# Design review: a minibinder for archaeal ribonuclease P protein component 1

The target is ribonuclease P protein component 1 from Archaea, a subunit of the enzyme that trims the 5′ ends of precursor tRNAs. Its binding site combines an exposed strand edge with neighboring hydrophobic side chains and a rim of polar and charged residues. All structures and binding effects described here are computed, not measured.

Target sequence, possibly one domain of the protein: MKRSPSNIKRHELIGLEAEVSESTNLDHEGIRGEVIDETKKTINISGKIIPKEDCNFIFTLPEHKVKINGNIINSSPEERIKN

Starting binder, 94 residues: SLVIEITQNGEKTTITEDDIKYDKKTDTYTFVIDVPGFRRTITFRDIDELNMKMFNAGLEIMKSLKDPDAKLIIKLPDGDGEGIDEMEFEPLNQ

Predicted complex (target, then binder):
């Protein structure tokens, strides 16, 4: 169990404010709240399970914001930080 | 196609697929991001790895740039290479 500090950051999205800025499913557009969980294909925003595919998200970080196509993060948190 | 566009202090730096070099010894692709305040070599084997590395790199770039109006746009090929997936980083404040 000789893990580096980088392992502590494997859940970079959890705790951030997120908004679904665009979606092919209009029921998802405009949903915003705190990211409380993430799986390979979904993000849980304040208890609502949102598919990453075909959504654009806006994440708010301490000093900047990121608009990102969900297909870019359509992987598990573990795979996203493996390298 | 890969496009990385960094706007800082009124100047734009663009990195494209033409800047990627293939390393036969390691079977990897490499390019360098080199702008005032940030220099990093990015090495990747496939598009999935590039996606993961570019998200993290974008966070680091934005933390390292001192221009309060700096902006970073990253366009990545999707899994089948036909479309483009995009990230846009900008300061939290307007």
């Amino acid at each position: 169990m000789k893990r580096s500090p980088s392992n502590i950051k494997r859940h970079e999205l959890i705790g951030l404010e997120a908004e679904v800025s665009e979606s092919t499913n209009l029921d998802h557009e405009g949903i915003r709240g705190e990211v409380i969980d993430e799986t390979k294909k979904t993000i849980n925003i304040s208890g609502k399970i949102i598919p990453k595919e075909d959504c654009n998200f806006i994440f708010t970080l301490p000093e900047h914001k990121v608009k990102i196509n969900g297909n870019i993060i359509n992987s598990s948190p573990e795979e996203r930080i493996k390298n | 196609s890969l496009v990385i566009e960094i706007t800082q202090n009124g100047e734009k730096t663009t990195i494209t697929e033409d800047d990627i070099k293939y390393d036969k010894k390691t079977d990897t692709y490499t390019f360098v991001i080199d702008v005032p305040g940030f220099r990093r070599t990015i090495t990747f084997r496939d598009i999935d790895e590039l996606n993961m590395k570019m998200f993290n790199a974008g966070l680091e770039i934005m933390k390292s740039l001192k221009d309060p109006d700096a902006k970073l746009i990253i366009k990545l090929p999707d899994g089948d290479g036909e479309g483009i997936d995009e990230m846009e980083f900008e300061p939290l404040n307007q």

At the start, binder E86, E88 and E90 in strand 7 form backbone hydrogen bonds with target N69, K67 and K65. Binder helix 1 adds side-chain packing through N51, M52, F55 and M62. Each design is made from the parent, the best design so far, and its edits are carried forward only if it improves on that parent.

## M52K

Binder M52, in helix 1, rests against target E79. For M52K, predicted binding to the target is lower. Lysine might be expected to pair with the glutamate, but the complex has no reliable pose, so the cause of the loss is uncertain.

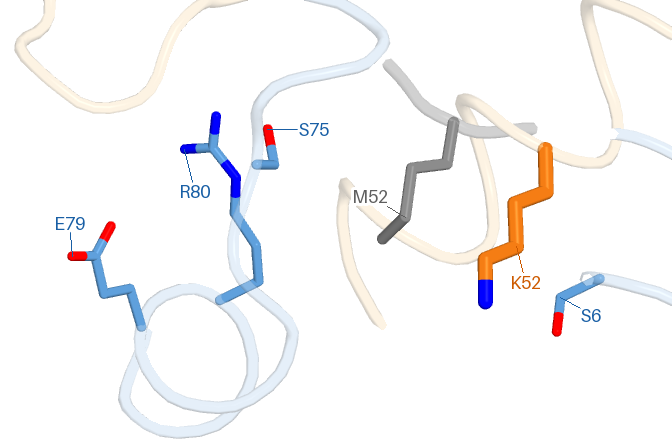
M52K near target S75, E79 and R80, with the old side chain gray, the new one orange and target residues blue. Throughout, dashed lines are the polar contacts of just the one model drawn; a bond that most other predictions lack is treated as absent in the text.

## E86D/E88N

Binder E86 and E88 pair through their backbones with target N69 and K67. E86D/E88N renders the binder less potent in the prediction. N88 keeps its backbone bond, but D86 loses its own, and binder D85 leaves target N69, although binder F89 gains target L61. Aspartate and asparagine are poor strand formers, so either could loosen the pairing.

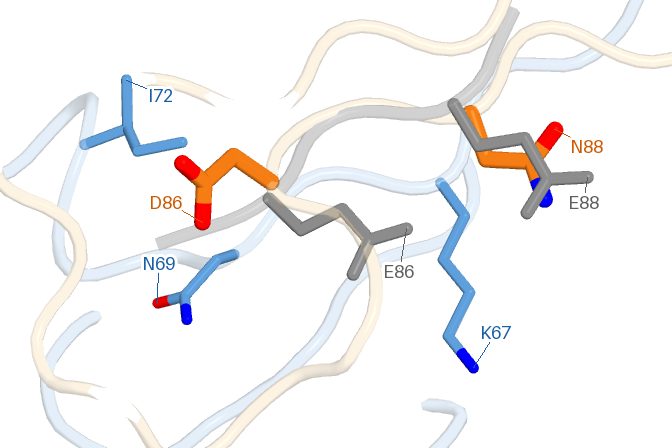
E86D/E88N with target K67, N69 and I72.

## D85Q/P91N

Binder D85, in strand 7, lies against target N69 and I72, while loop residue P91 only grazes target E63, H64 and K65. When D85Q/P91N is modeled, the complex is destabilized. Q85 contacts target N71 and I72, bonding to the latter's backbone, and N91 hydrogen bonds to target H64. Binder F55 loses target L13. The new bonds may not repay the cost of a more flexible loop, though neither edit is isolated.

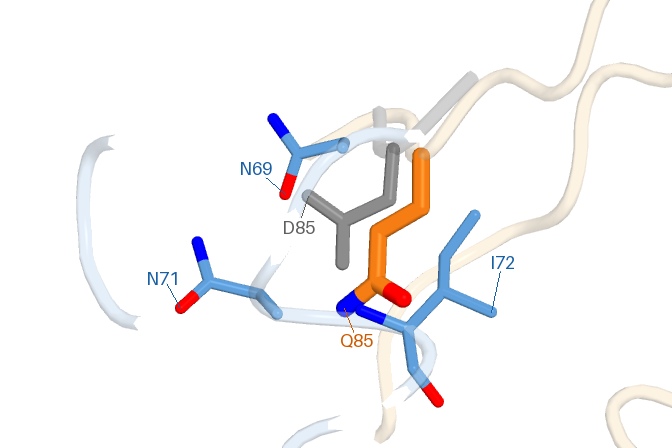
D85Q with target N69, N71 and I72.

## N51A/P91K

Binder N51, in helix 1, touches target I72, and P91 sits at the margin of the interface. For N51A/P91K, computed binding is lower. Neither new side chain makes much contact, and binder L76 also loses target I72. Thinner packing around that isoleucine, removal of the proline, or both could be responsible.

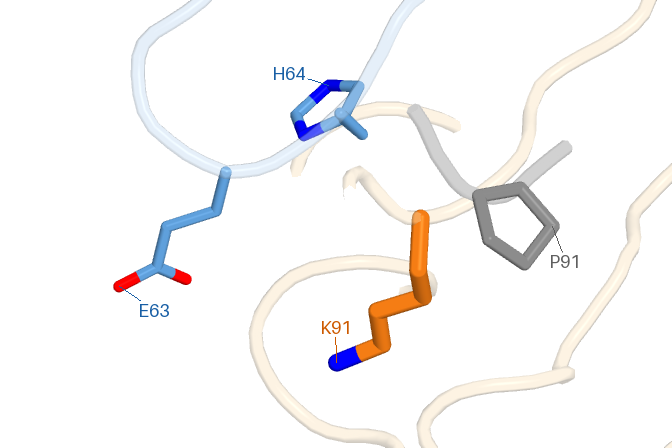
P91K beside target E63 and H64.

## M52R

Arginine replaces binder M52, the helix residue against target E79. M52R leaves the binder's predicted potency about the same, and the edit is not kept. R52 only brushes target S75 and R80, while binder F55 gains target E12, perhaps in compensation. Since arginine is tolerated, positive charge alone is unlikely to explain the lysine result.

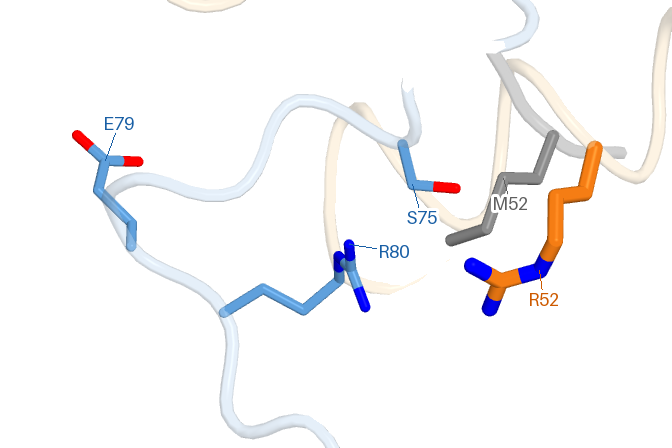
M52R with target S75, E79 and R80.

## P91D

Binder P91, just past strand 7, makes only glancing contact with target E63, H64 and K65. When P91D is modeled, the complex is strongly destabilized, and no dependable pose emerges. All the proline replacements so far appear in poorer designs, suggesting that its rigid backbone positions the loop. Aspartate may also repel target E63.

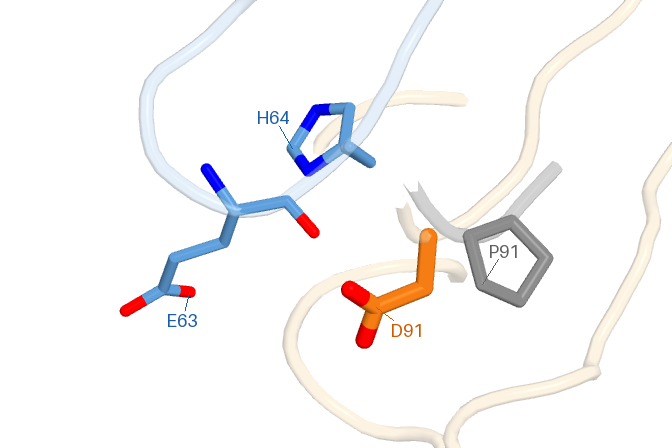
P91D beside target E63 and H64.

## F55D

Binder F55 projects from helix 1 onto target L13, I68 and R80. For F55D, predicted binding is much lower. The binder cannot be placed with confidence. The likely cause is that a small, charged group cannot replace an aromatic ring against largely nonpolar surface, even with an arginine nearby.

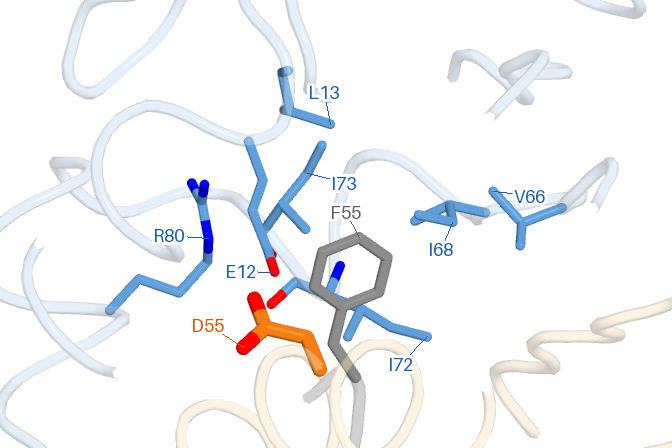
F55D among target L13, I68, I73 and R80.

## M52Q

Glutamine, similar in length but polar, replaces binder M52 beside target E79. M52Q is predicted to make the binder less potent. The pose is again uncertain. Methionine's nonpolar tip may suit this spot, but no contacts explain why arginine substitutes better than glutamine or lysine.

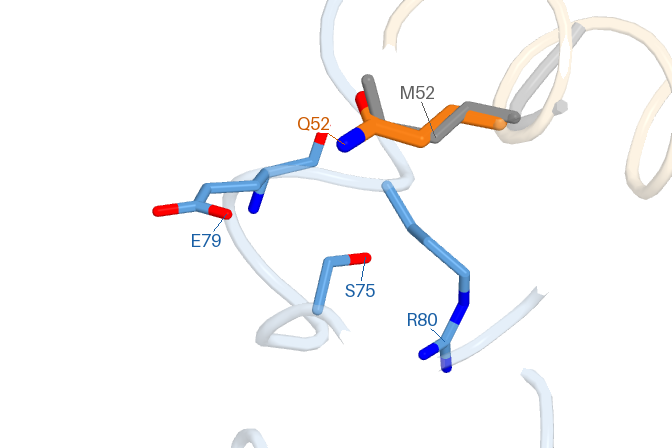
M52Q with target S75, E79 and R80.

## L59M

Binder L59, in helix 1, falls just short of packing against target L61, H64 and V66. When L59M is modeled, the complex is stabilized, and this design becomes the parent. M59 now packs against target L61. Its longer, unbranched side chain probably closes a gap while keeping the contact hydrophobic.

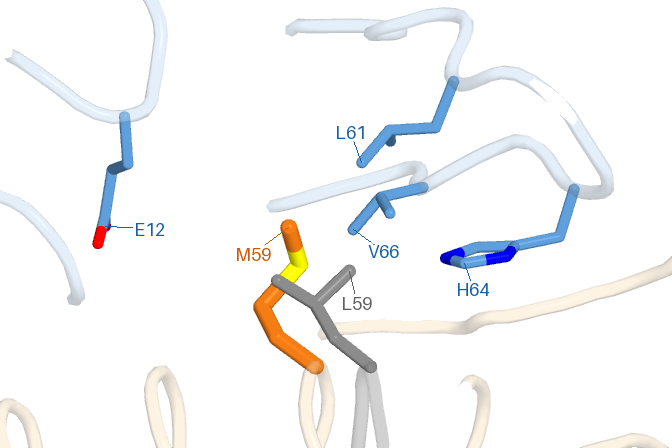
L59M with target L61, H64 and V66.

## E86Y

Binder E86 holds target N69 through a backbone hydrogen bond. For E86Y, computed binding is much lower. Y86 keeps that bond, lies against target K67 and hydrogen bonds to target N56, and binder L92 gains a backbone bond to target E63 relative to the parent. However, binder D85 loses target N69, and binder E90 loses its salt bridge to target K65. These mixed changes do not explain so large a drop.

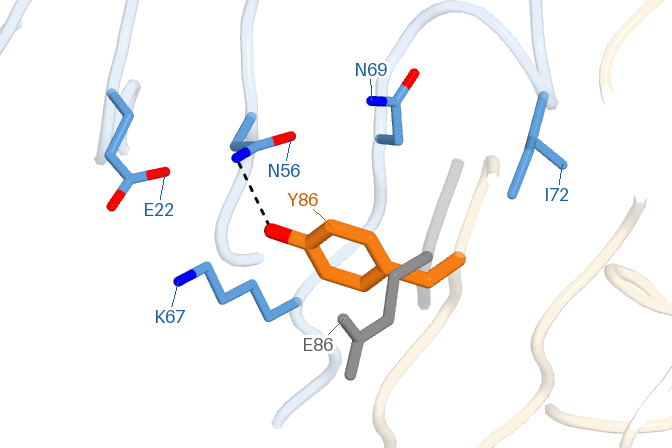
E86Y with target N56, K67 and N69.

## M87K

Binder M87 reaches from strand 7 to target I68 and I72. M87K renders the binder far less potent in the prediction. No trustworthy pose results, but burying a charge against two isoleucines would plausibly be costly, since lysine must shed water without gaining a partner.

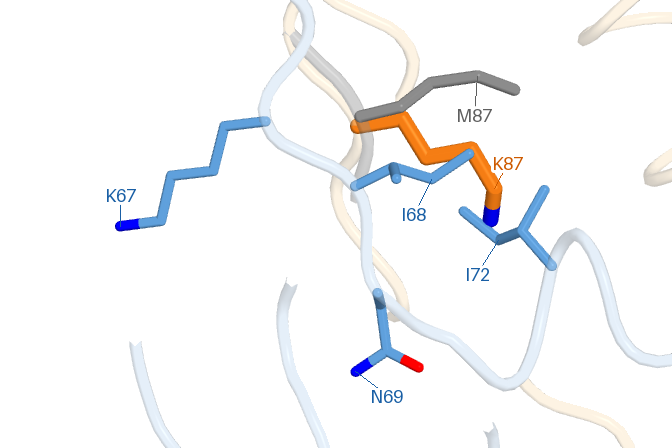
M87K laid onto the parent's pose, near target I68 and I72.

## N56Y

Binder N56, in helix 1, packs against target R80 and N83 and hydrogen bonds to their backbones. When N56Y is modeled, the complex is greatly destabilized. Y56 merely skims target K9, R10 and E12. Binder M52 loses target S75 and E79, and binder F55 loses target R80. The bulky ring apparently cannot reproduce the amide's bonds and disturbs its neighbors' packing.

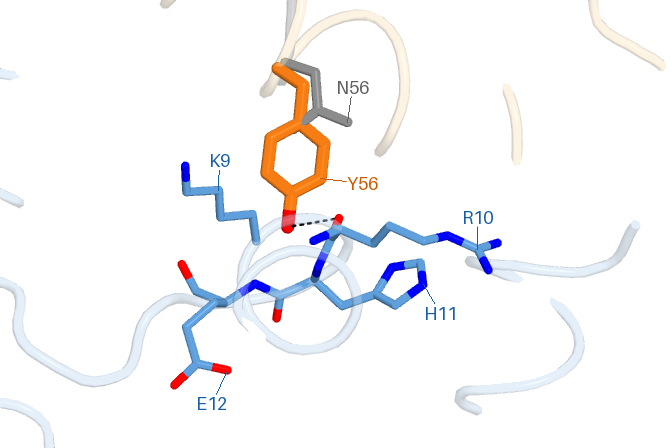
N56Y near target K9, R10 and E12, with the old binder laid onto the new pose.

## N51S/D85Q

Binder N51 and D85 both touch target I72, and D85 also meets target N69. For N51S/D85Q, predicted binding is much lower. Both new residues still reach I72, and Q85 trades target N69 for N71. Binder L76 loses target I72 and binder M52 loses target S75, suggesting a wider shift that cannot be assigned to either edit.

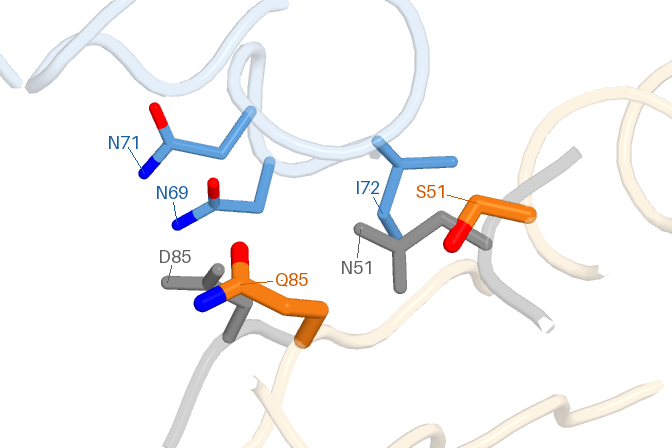
N51S/D85Q with target N69, N71 and I72.

## D85S

Serine replaces binder D85, which contacts target N69 and I72. D85S is expected to make the binder less potent. S85 retains only I72, and binder M52 separates from target S75 and E79. Removing the charge is evidently not enough here, and serine may cover too little surface.

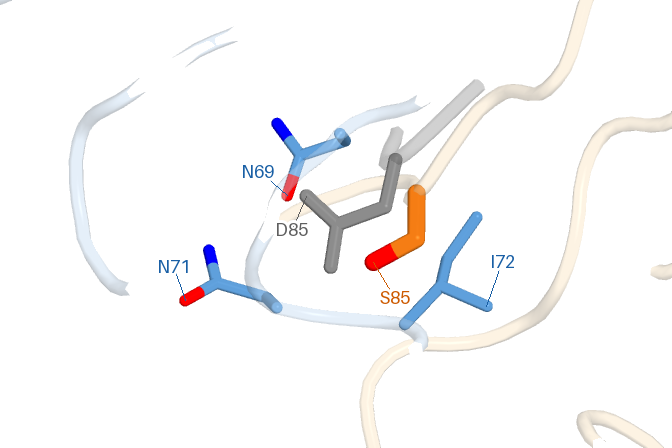
D85S with target N69, N71 and I72.

## K63E/D85L

Binder K63, in helix 1, has no persistent target contact, while D85 meets target N69 and I72. When K63E/D85L is modeled, the complex is stabilized, and both edits join L59M in the parent. Binder E63 packs against target R10 and forms a salt bridge with it, while L85 spans target N69, N71 and I72. Charge complementarity and broader nonpolar coverage are both plausible gains, but their contributions cannot be separated.

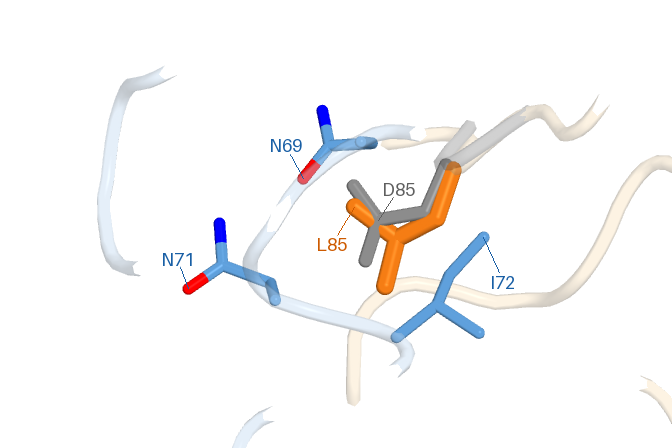
D85L with target N69, N71 and I72.

## N51L/F55L

In this parent, binder N51 touches target I72, and F55 sits against target I68, I73 and R80. For N51L/F55L, computed binding is much lower. L51 keeps its contact, but L55 hardly reaches target I68 and I73. Binder M52 loses target S75, binder K53 loses target N83, and binder N56 loses its bond to the target R80 backbone. Leucine may be too small at position 55, although N51L could share the blame.

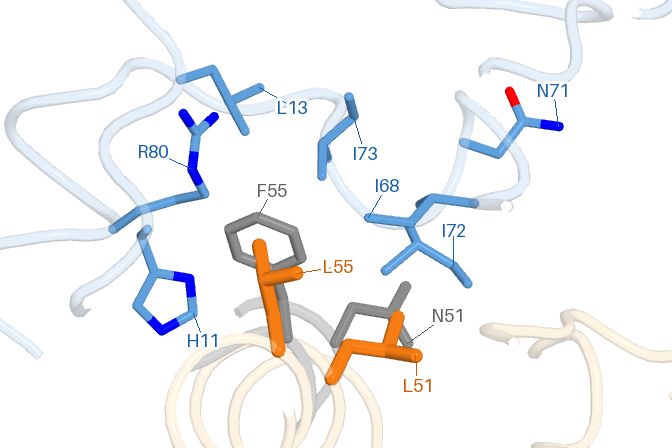
N51L/F55L with target I68, I72, I73 and R80.

## N93H

Binder N93, in the C-terminal tail, makes no lasting contact with the target. N93H renders the binder neither more nor less potent in the prediction, so the parent stands. H93 also finds no steady partner, consistent with a position outside the interface.

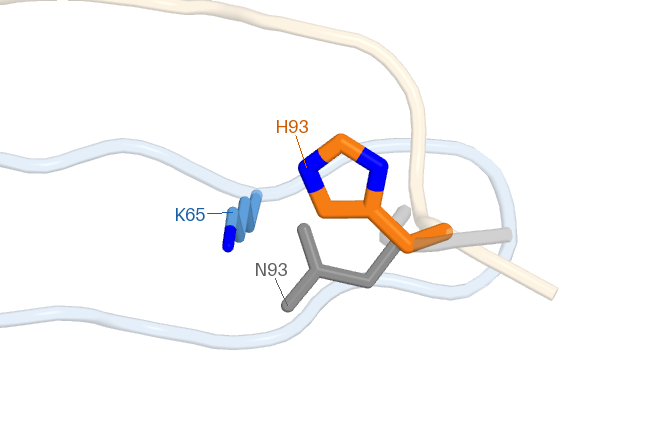
N93H with target K65.

## E60M/L76K

Binder E60, in helix 1, touches and hydrogen bonds to target H11, while L76, in strand 6, leans on target I72. When E60M/L76K is modeled, the complex is strongly destabilized. Neither replacement holds a target contact, and binder M52 loses target S75. A polar interaction and a hydrophobic one disappear together, and either could account for the drop.

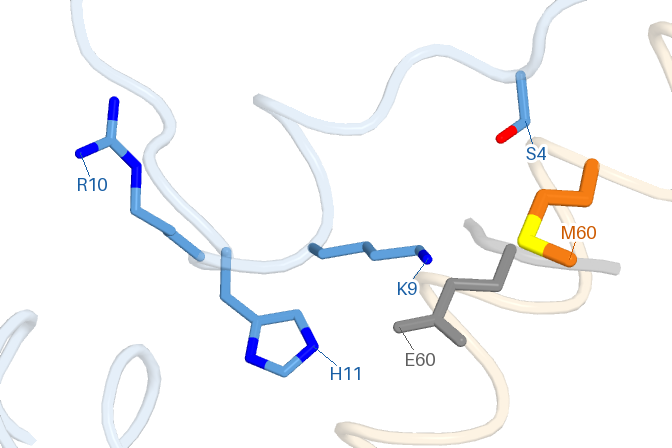
E60M with target K9, R10 and H11.

## E90S

Binder E90, in strand 7, engages target K65 through a backbone hydrogen bond, packing and a salt bridge. For E90S, predicted binding is higher, and the edit is carried forward. S90 keeps only the backbone bond. The contacts do not explain the gain, though an exposed salt bridge between flexible side chains often contributes little.

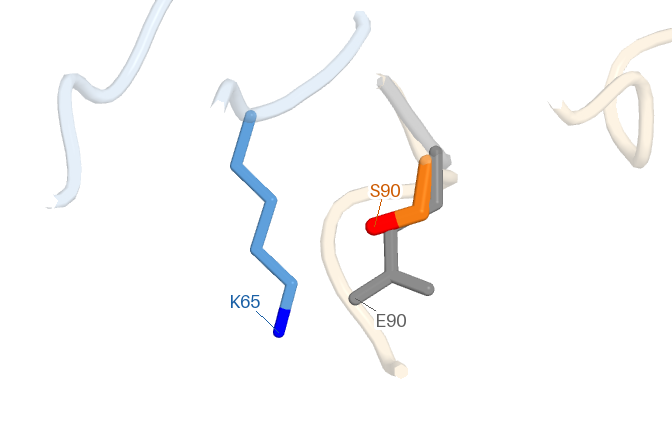
E90S beside target K65.

## L59M/K63E/D85L/E90S

The best design carries these four edits. It is predicted to bind far better than the starting binder, and its interface is modeled with confidence.

Final sequence: SLVIEITQNGEKTTITEDDIKYDKKTDTYTFVIDVPGFRRTITFRDIDELNMKMFNAGMEIMESLKDPDAKLIIKLPDGDGEGILEMEFSPLNQ

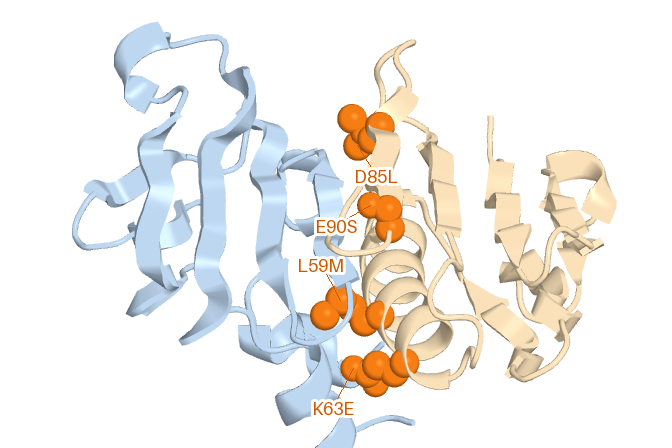
The whole final complex, with the target pale blue, the binder pale orange and the side chains of L59M/K63E/D85L/E90S as orange spheres.

## What this target wants from a binder

The predictions favor a strand paired with target K65, K67 and N69 through the backbone of binder positions 90, 88 and 86. Serine is preferred to glutamate at 90, while the glutamates at 86 and 88 fare better than the alternatives tried.

Beside that strand, they favor hydrophobic side chains with enough reach: binder F55 against target I68, I73 and R80, binder M59 against target L61, and binder L76, L85 and M87 around target I72. Methionine also suits binder position 52, where arginine is tolerated.

At the rim, they favor matched polar groups: a small amide at binder 56 for the backbone of target R80 and N83, and glutamates at binder 60 and 63 for target H11 and R10. Support for binder E60, E63, L76 and L85 comes only from paired edits.

The predictions argue against charge at binder 55 or 87, tyrosine at 56 or 86, lysine or glutamine at 52, serine at 85, and replacing P91. Changing binder N51 also looks risky, though it is never tested alone. An added contact is no guarantee of better predicted binding, so each edit is best judged along with what its neighbors lose.